# Changes to a nanobody against a DUF4440 domain-containing protein

The target is a DUF4440 domain-containing protein from a Blastocatellia bacterium.

Target sequence: MKSIFAAAALITVLSLCNLTDKLKPSANSNDRQTTTAEKENSEADREAVKNELMKLEKELTDASFAGDISVLARSIADDYVGTGADGSTQTKNQLLASTKPDKVTKSWTITDAQLVSLSKDSAVLTYVQTQLLRNGRTFRARITDTFVKRDGHWLIQAEQQTIMK

Starting nanobody, numbered sequentially along the chain: QVQLQESGGGLVQAGGSLRLSCAASGNTLLIYAMGWYRQAPGKEREFVASITDDGSTKYADSVKGRFTISRDNAKNTVYLQMNSLKPEDTAVYYCAVGKIRIFRFSEDIDYWGQGTQVTVSS

The two are predicted to dock like this:
């Protein structure tokens, strides 16, 4: 319904410009340049948000493996729900209580990051984490994080983990 | 929630042998390490032996060559064969498991059994 009404409004605007500019390709080039520049700026803004959220994820991952609860507490929403690979759930308080220095993981990487959706105050990010264990084995999981922006700060509101083979 | 059930403790003469068993049940997904700790009266709990899911083992120096840890991954069960027992081995033996933590949002909490008494008389 809104799109039909918007289409009708666009037809009215076209009557003002097109007949005088048909022989001026620069006007069409300007319109296309403007649309291309707006699309490029929107894609750049989206990429900047993805990079910001990935930086936050890496900082929180380092803090988690170090057992630094204060860093996690600042960036996890009070209404957070984590869902483990076994379908169990945990609250923010349960997550913080279980956070201790990790002695099993030698290193980790994050790959295949995708910003699935973005709005003014929410985002969904998915990625693959790979952990190299101290015994030489690797472990992989697909992680999907839901972010909310509150008081100018991105917080993780939900996380889902799926084990990959 | 992982539940651990120890068995195999008891009284034995010095130089004797015992075999401890510990079966894990419940949410056993992601169990990475299984092992044994012990605590004598008035002392801190100390590491005895551990084994990872790929069979890699680690032993406290005080038990090397006398104790052997093994694991049945299909049954989620760990065993401790204790040979050449000494009075100094007298303790409550606790089964323990560690799970792989998937980043910061895993519940990779170490789980402990209730303990089984091992008493070695001189």
């Amino acid at each position: 319904m809104k799109s039909i009404f918007a289409a009708a409004a666009l037809i009215t605007v076209l009557s003002l410009c097109n007949l005088t500019d048909k022989l001026k390709p620069s006007a069409n080039s300007n319109d296309r340049q403007t649309t291309t520049a707006e699309k490029e700026n929107s894609e750049a803004d989206r990429e900047a948000v993805k990079n910001e959220l990935m930086k936050l994820e890496k900082e929180l991952t380092d803090a988690s493996f170090a057992g630094d609860i204060s860093v996690l507490a600042r960036s996890i929403a009070d209404d957070y729900v984590g869902t483990g690979a076994d379908g169990s759930t945990q609250t923010k308080n349960q997550l913080l209580a279980s956070t201790k220095p990790d002695k099993v993981t030698k290193s980790w990487t994050i790959t295949d990051a995708q910003l699935v959706s973005l709005s003014k105050d929410s985002a969904v990010l998915t990625y693959v984490q790979t952990q190299l264990l101290r015994n030489g084995r690797t472990f992989r999981a697909r992680i999907t994080d839901t972010f909310v922006k509150r008081d100018g700060h991105w917080l993780i509101q939900a996380e889902q983990q799926t084990i990959m083979k | 929630q992982v539940q651990l059930q120890e068995s195999g403790g008891g009284l034995v003469q010095a130089g004797g042998s015992l075999r401890l068993s510990c079966a894990a049940s419940g949410n056993t997904l992601l169990i990475y390490a299984m092992g044994w700790y012990r605590q004598a009266p008035g002392k801190e709990r100390e590491f005895v032996a551990s084994i990872t899911d790929d069979g890699s083992t680690k032993y406290a120096d005080s038990v090397k060559g006398r104790f052997t840890i093994s694991r049945d991954n299909a049954k989620n069960t760990v065993y401790l064969q204790m040979n050449s027992l000494k009075p100094e081995d007298t303790a409550v033996y606790y089964c323990a498991v560690g799970k792989i933590r998937i980043f910061r949002f895993s519940e990779d909490i170490d789980y402990w059994g209730q303990g089984t008494q091992v008493t070695v008389s001189s």

All structures and binding effects described here are computed, not measured.

## p.Phe103Leu

This CDR3 change brings a predicted gain over the starting design. Phe103 rests against target Tyr127 and Gln129. Leucine keeps both and also reaches Thr61 and Ile143, while its backbone hydrogen bond moves from target Gln131 to Ser64. Nearby, binder Ile102 meets target Ala141, and binder Asp108 pairs with target Lys100. The smaller side chain may let the loop settle better. The variant becomes the current lead.

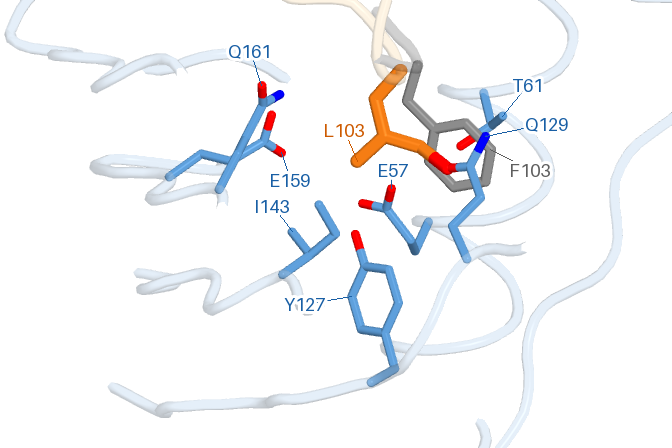
The p.Phe103Leu site, with the old side chain gray, the new one orange, and target residues including Thr61, Tyr127 and Ile143 blue. The close-ups each come from a single predicted structure, whose polar contacts are dashed; the text goes by what most predictions agree on, which may be fewer bonds.

## p.Arg101Ile

Isoleucine at this CDR3 position ranks far lower than the current lead. Arg101 hydrogen-bonds to the target backbone at Ser64 and Lys100 and lies against Phe65 and Asp102. The variant has no reliable bound arrangement, plausibly because a short, branched hydrocarbon cannot supply those bonds.

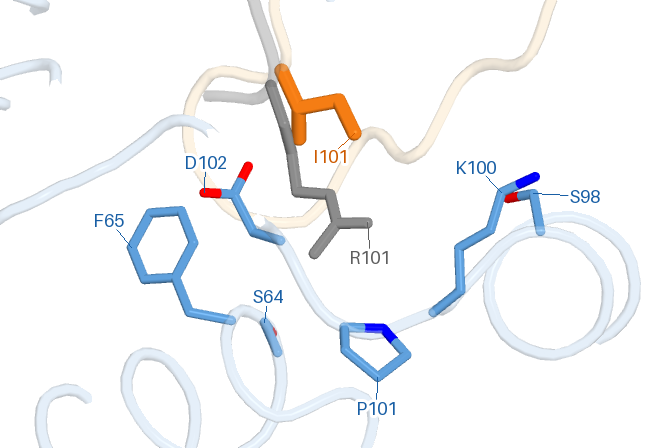
The p.Arg101Ile site beside target Ser64, Phe65, Lys100 and Asp102.

## p.Asp53Lys, p.Ile100Leu, p.Arg101Ala and p.Phe105Tyr

Together, these changes produce a large predicted loss. In the current lead, CDR2 residue Asp53 forms a salt bridge with target Arg137. In CDR3, Ile100 touches target Leu133 and Phe139, and Phe105 covers target Gly82 to Gly84 and Ser88 to Gln90. Lysine could repel Arg137, and alanine removes the side-chain bonds of binder Arg101. However, the variant cannot be placed with confidence, and no single change can be blamed.

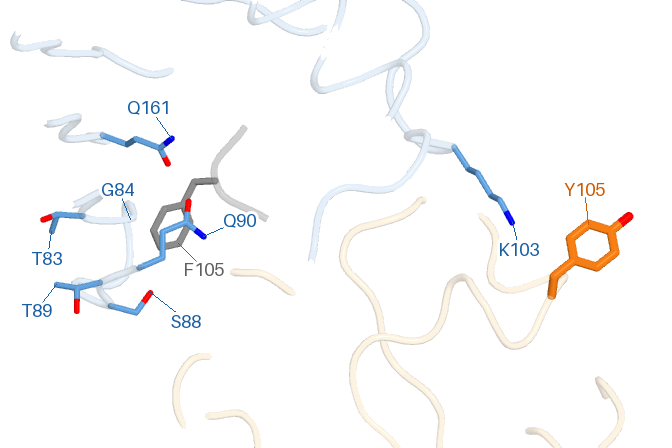
The p.Phe105Tyr change laid onto the earlier design's pose, near target Thr83, Gly84 and Gln90.

## p.Asn27Met, p.Tyr32Phe, p.Asp53Ser and p.Phe105Tyr

This combination is expected to reduce affinity greatly. In CDR1, Asn27 hydrogen-bonds to target Asp86, and Tyr32 to target Asn135. Their replacements lack the corresponding polar groups, serine gives up the charge that pairs with target Arg137, and tyrosine adds a hydroxyl to a closely surrounded ring. No dependable complex emerges, and the separate effects remain unresolved.

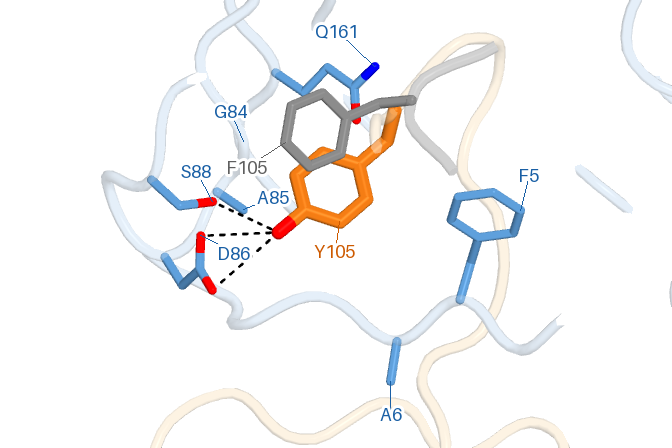
The p.Phe105Tyr site with target Gly84, Ala85, Asp86 and Ser88.

## p.Asp54Asn

Replacing this CDR2 acid with its amide is expected to enhance affinity. Asp54 hydrogen-bonds to target Asn135 and touches Arg137. Asparagine loses the Arg137 contact but keeps the bond and adds one to the backbone of Asn135. An amide can donate hydrogen bonds as a carboxylate cannot, which may explain the gain. Asn54 joins Leu103 in the current lead.

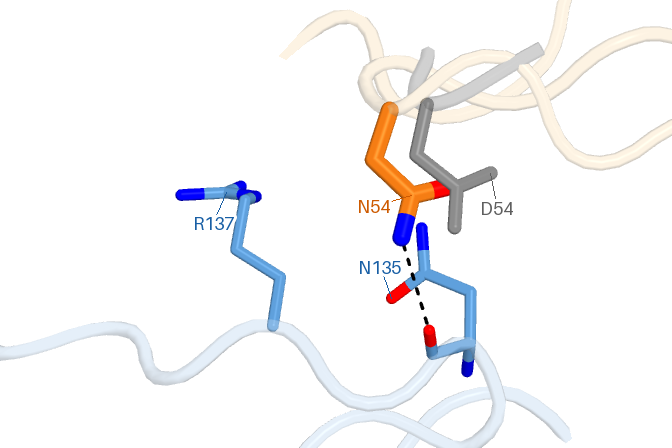
The p.Asp54Asn site next to target Asn135 and Arg137.

## p.Asp110Ser

The variant ranks about level with the current lead and is not adopted. Neither residue at this CDR3 position holds a lasting contact with the target. Binder Ser106 picks up contacts with target Ser98 and Thr99, without evident benefit.

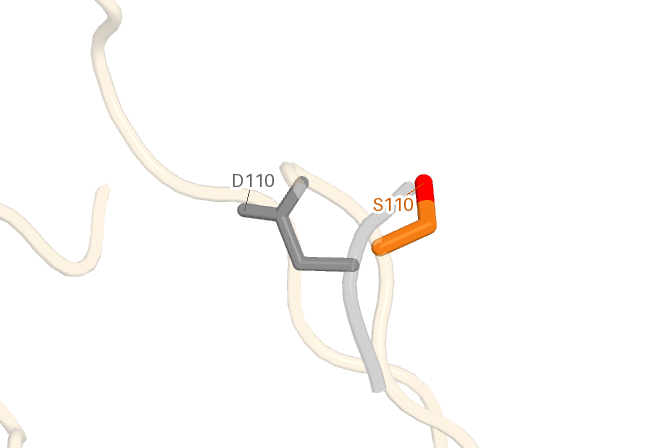
The p.Asp110Ser site, with the old binder laid onto the new pose and no target residue close enough to draw.

## p.Leu29His

Predicted affinity is essentially unchanged by this CDR1 change. Leu29 lies against target Ala85, Asp86 and Ile163, whereas histidine retains only Ile163. Binder Asn27 also stops resting on Asp86. The full set of leucine contacts appears dispensable.

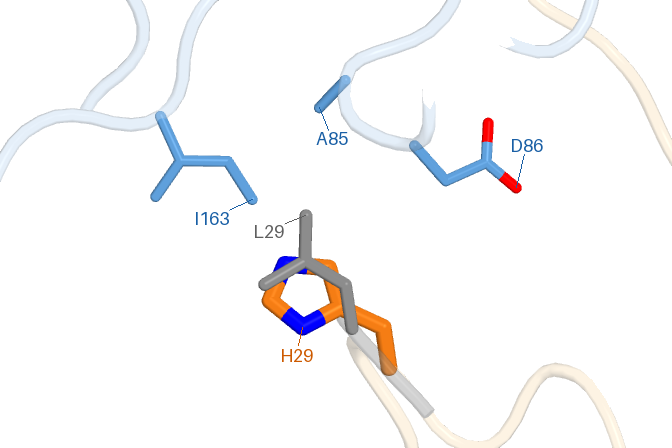
The p.Leu29His site with target Ala85, Asp86 and Ile163.

## p.Leu29Arg

Arginine gives neither a predicted gain nor a loss, so Leu29 stays. It trades leucine's packing for a hydrogen bond to the backbone of target Ala85, and binder Asn27 again loses its packing against target Asp86. This position seems to accept quite different side chains.

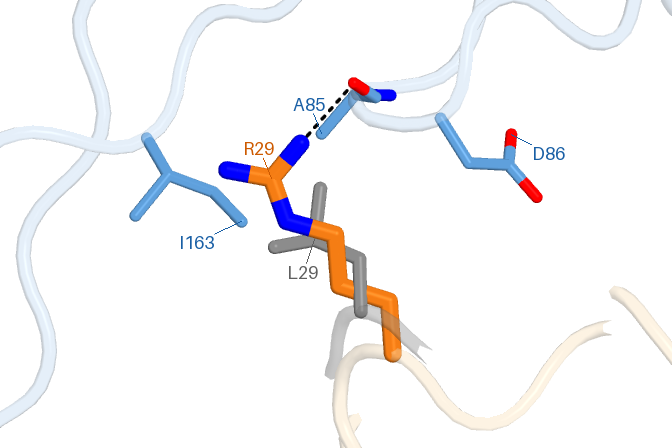
The p.Leu29Arg site with target Ala85, Asp86 and Ile163.

## p.Leu103Phe

Restoring the original phenylalanine brings a predicted loss. The ring keeps target Thr61, Tyr127 and Gln129 but misses Ile143, and binder Arg101 loses contact with target Phe65. As in the earlier comparison, the rigid ring probably fits this space less comfortably than leucine.

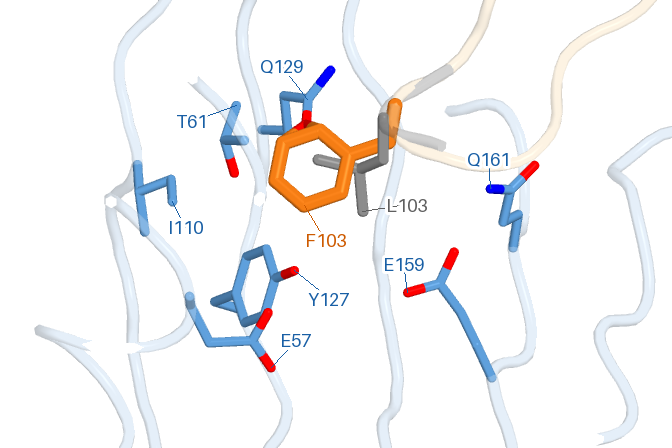
The p.Leu103Phe site among target Thr61, Tyr127 and Gln129.

## p.Gly98Leu, p.Arg101Lys, p.Phe105His and p.Glu107Pro

With these CDR3 changes, the variant ranks higher and becomes the current lead. Leu98 reaches target Val104, where glycine had no stable contact. Lys101 preserves arginine's charge, its contact with target Phe65 and its bond to the Ser64 backbone. It loses the bond to target Lys100 but adds one to the Ser64 side chain.

His105 covers much the same surface as phenylalanine, while adding hydrogen bonds to target Ser88, Gln90 and the Gly84 backbone. A flat ring with polar nitrogens plausibly suits this patch of small and polar residues. Pro107 only grazes target Gln90, replacing a glutamate with no persistent contact, and might stiffen the loop. The gain belongs to the group, since no variant separates its members.

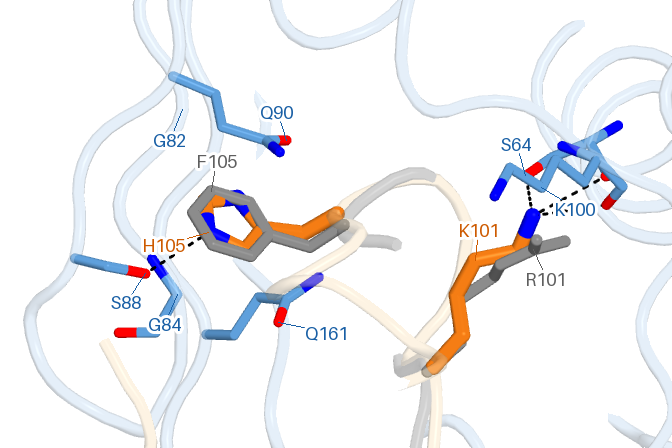
The p.Phe105His and p.Arg101Lys sites with target Ser64, Gly84, Ser88 and Gln90.

## p.Asp110Ser in the altered CDR3

In this setting, the change leaves predicted affinity about the same. Asp110 now forms a salt bridge with target Lys103, and serine loses it. The pair apparently contributes little, perhaps because water competes for both charges. The current lead keeps Asp110.

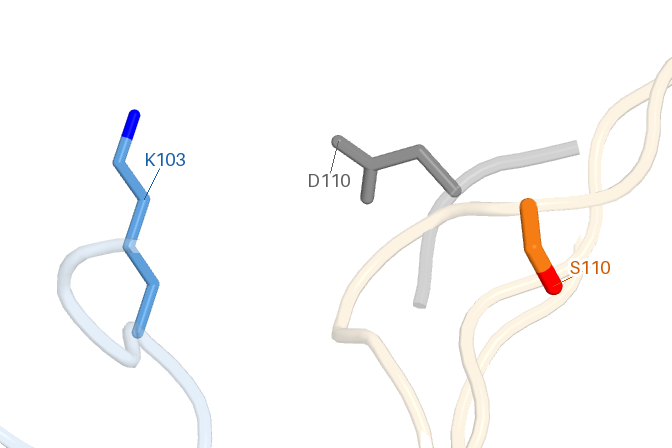
The p.Asp110Ser site near target Lys103.

## p.Leu103Ser

Serine ranks alongside leucine and is not carried forward. It gives up the packing against target Thr61, Tyr127, Gln129 and Ile143, but keeps the backbone bonds to Ser64 and Gln131. Binder Arg104 gains a salt bridge with target Asp145, which may compensate. Leucine's advantage over phenylalanine may therefore owe more to removing bulk than to adding hydrophobic contact.

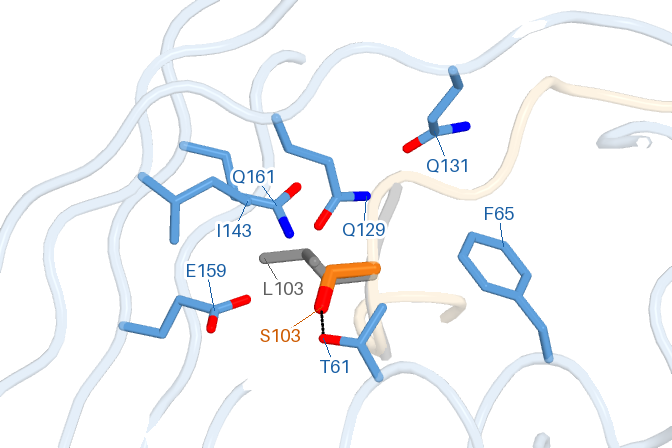
The p.Leu103Ser site among target Thr61, Gln129, Gln131 and Ile143.

## p.Ile102His

This CDR3 change is expected to reduce affinity. Ile102 nestles against target Phe139, Ala141 and Gln161, with a backbone bond to Gln161. Histidine instead touches target Gly84. The binder shifts, and its Leu103 leaves target Thr61, Ser64 and Tyr127. A polar ring seems ill suited to the largely nonpolar spot that isoleucine occupies.

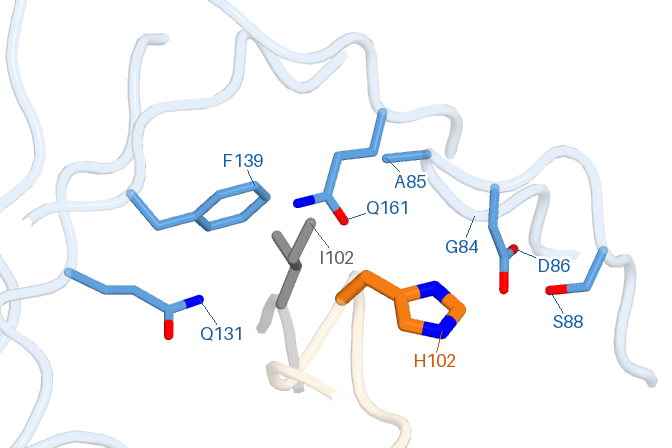
The p.Ile102His site with target Gly84, Phe139 and Gln161.

## p.Ile100Arg

A large predicted loss follows this change. Ile100 makes a hydrophobic contact with target Leu133, and a long, charged side chain may be hard to accommodate there. The variant's placement is too uncertain to show what arginine does instead.

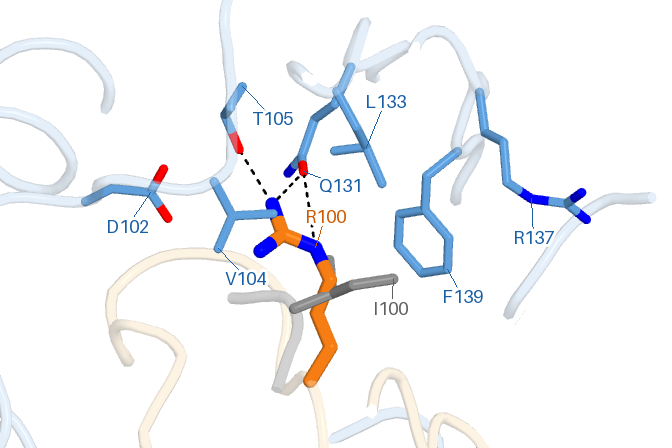
The p.Ile100Arg site near target Leu133, Arg137 and Phe139.

## p.Asn27Arg

This variant ranks lower than the current lead. Asn27 sits against target Asp86 and hydrogen-bonds to it. Despite its complementary charge, arginine merely brushes Asp86, Gly87 and Ser88, suggesting that reach and geometry matter more here. In CDR3, Arg104 gains a salt bridge with target Asp145, but loses its bond to target Thr61, as Leu103 does its bond to target Gln131.

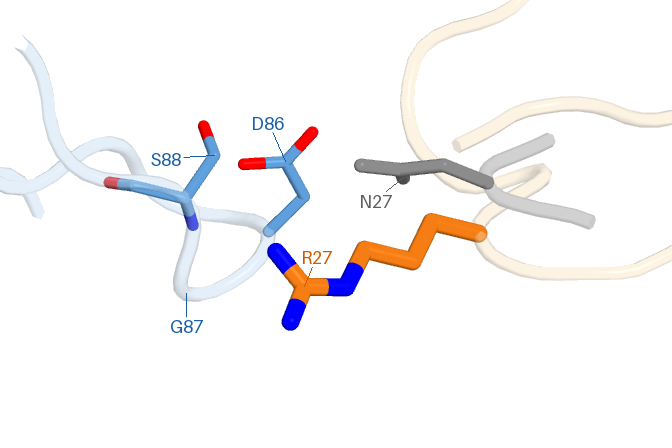
The p.Asn27Arg site beside target Asp86, Gly87 and Ser88.

## The resulting design

The best design carries p.Asp54Asn, p.Gly98Leu, p.Arg101Lys, p.Phe103Leu, p.Phe105His and p.Glu107Pro. It ranks far higher than the start, and its interface is predicted with moderate confidence.

Final sequence: QVQLQESGGGLVQAGGSLRLSCAASGNTLLIYAMGWYRQAPGKEREFVASITDNGSTKYADSVKGRFTISRDNAKNTVYLQMNSLKPEDTAVYYCAVLKIKILRHSPDIDYWGQGTQVTVSS

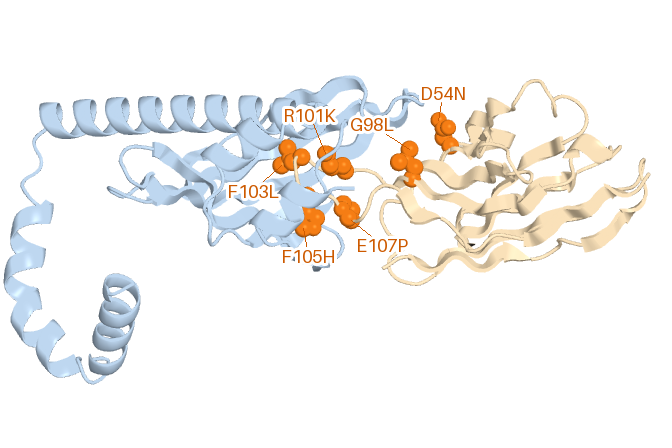
The whole final complex, with the target pale blue, the binder pale orange and the changed side chains as orange spheres.

## What this target wants from a binder

The predictions favor an interface centered on CDR3. Binder positions 100 and 102 suit nonpolar side chains, facing target Leu133, Phe139 and Ala141. Position 101 suits a long, positive hydrogen-bond donor near target Ser64, and position 103 accepts leucine or serine. Binder Arg104, never varied, pairs with target Glu57 and Glu159. Leu98, Lys101, His105 and Pro107 are favored as a set.

Outside CDR3, the predictions favor asparagine at binder positions 27 and 54, bonding to target Asp86 and Asn135 respectively. Binder Tyr32 and Asp53 look worth keeping, although they change only in combinations, while positions 29 and 110 tolerate the alternatives tried. The choices predicted to be unfavorable are arginine at 27 or 100, isoleucine at 101, histidine at 102 and phenylalanine at 103.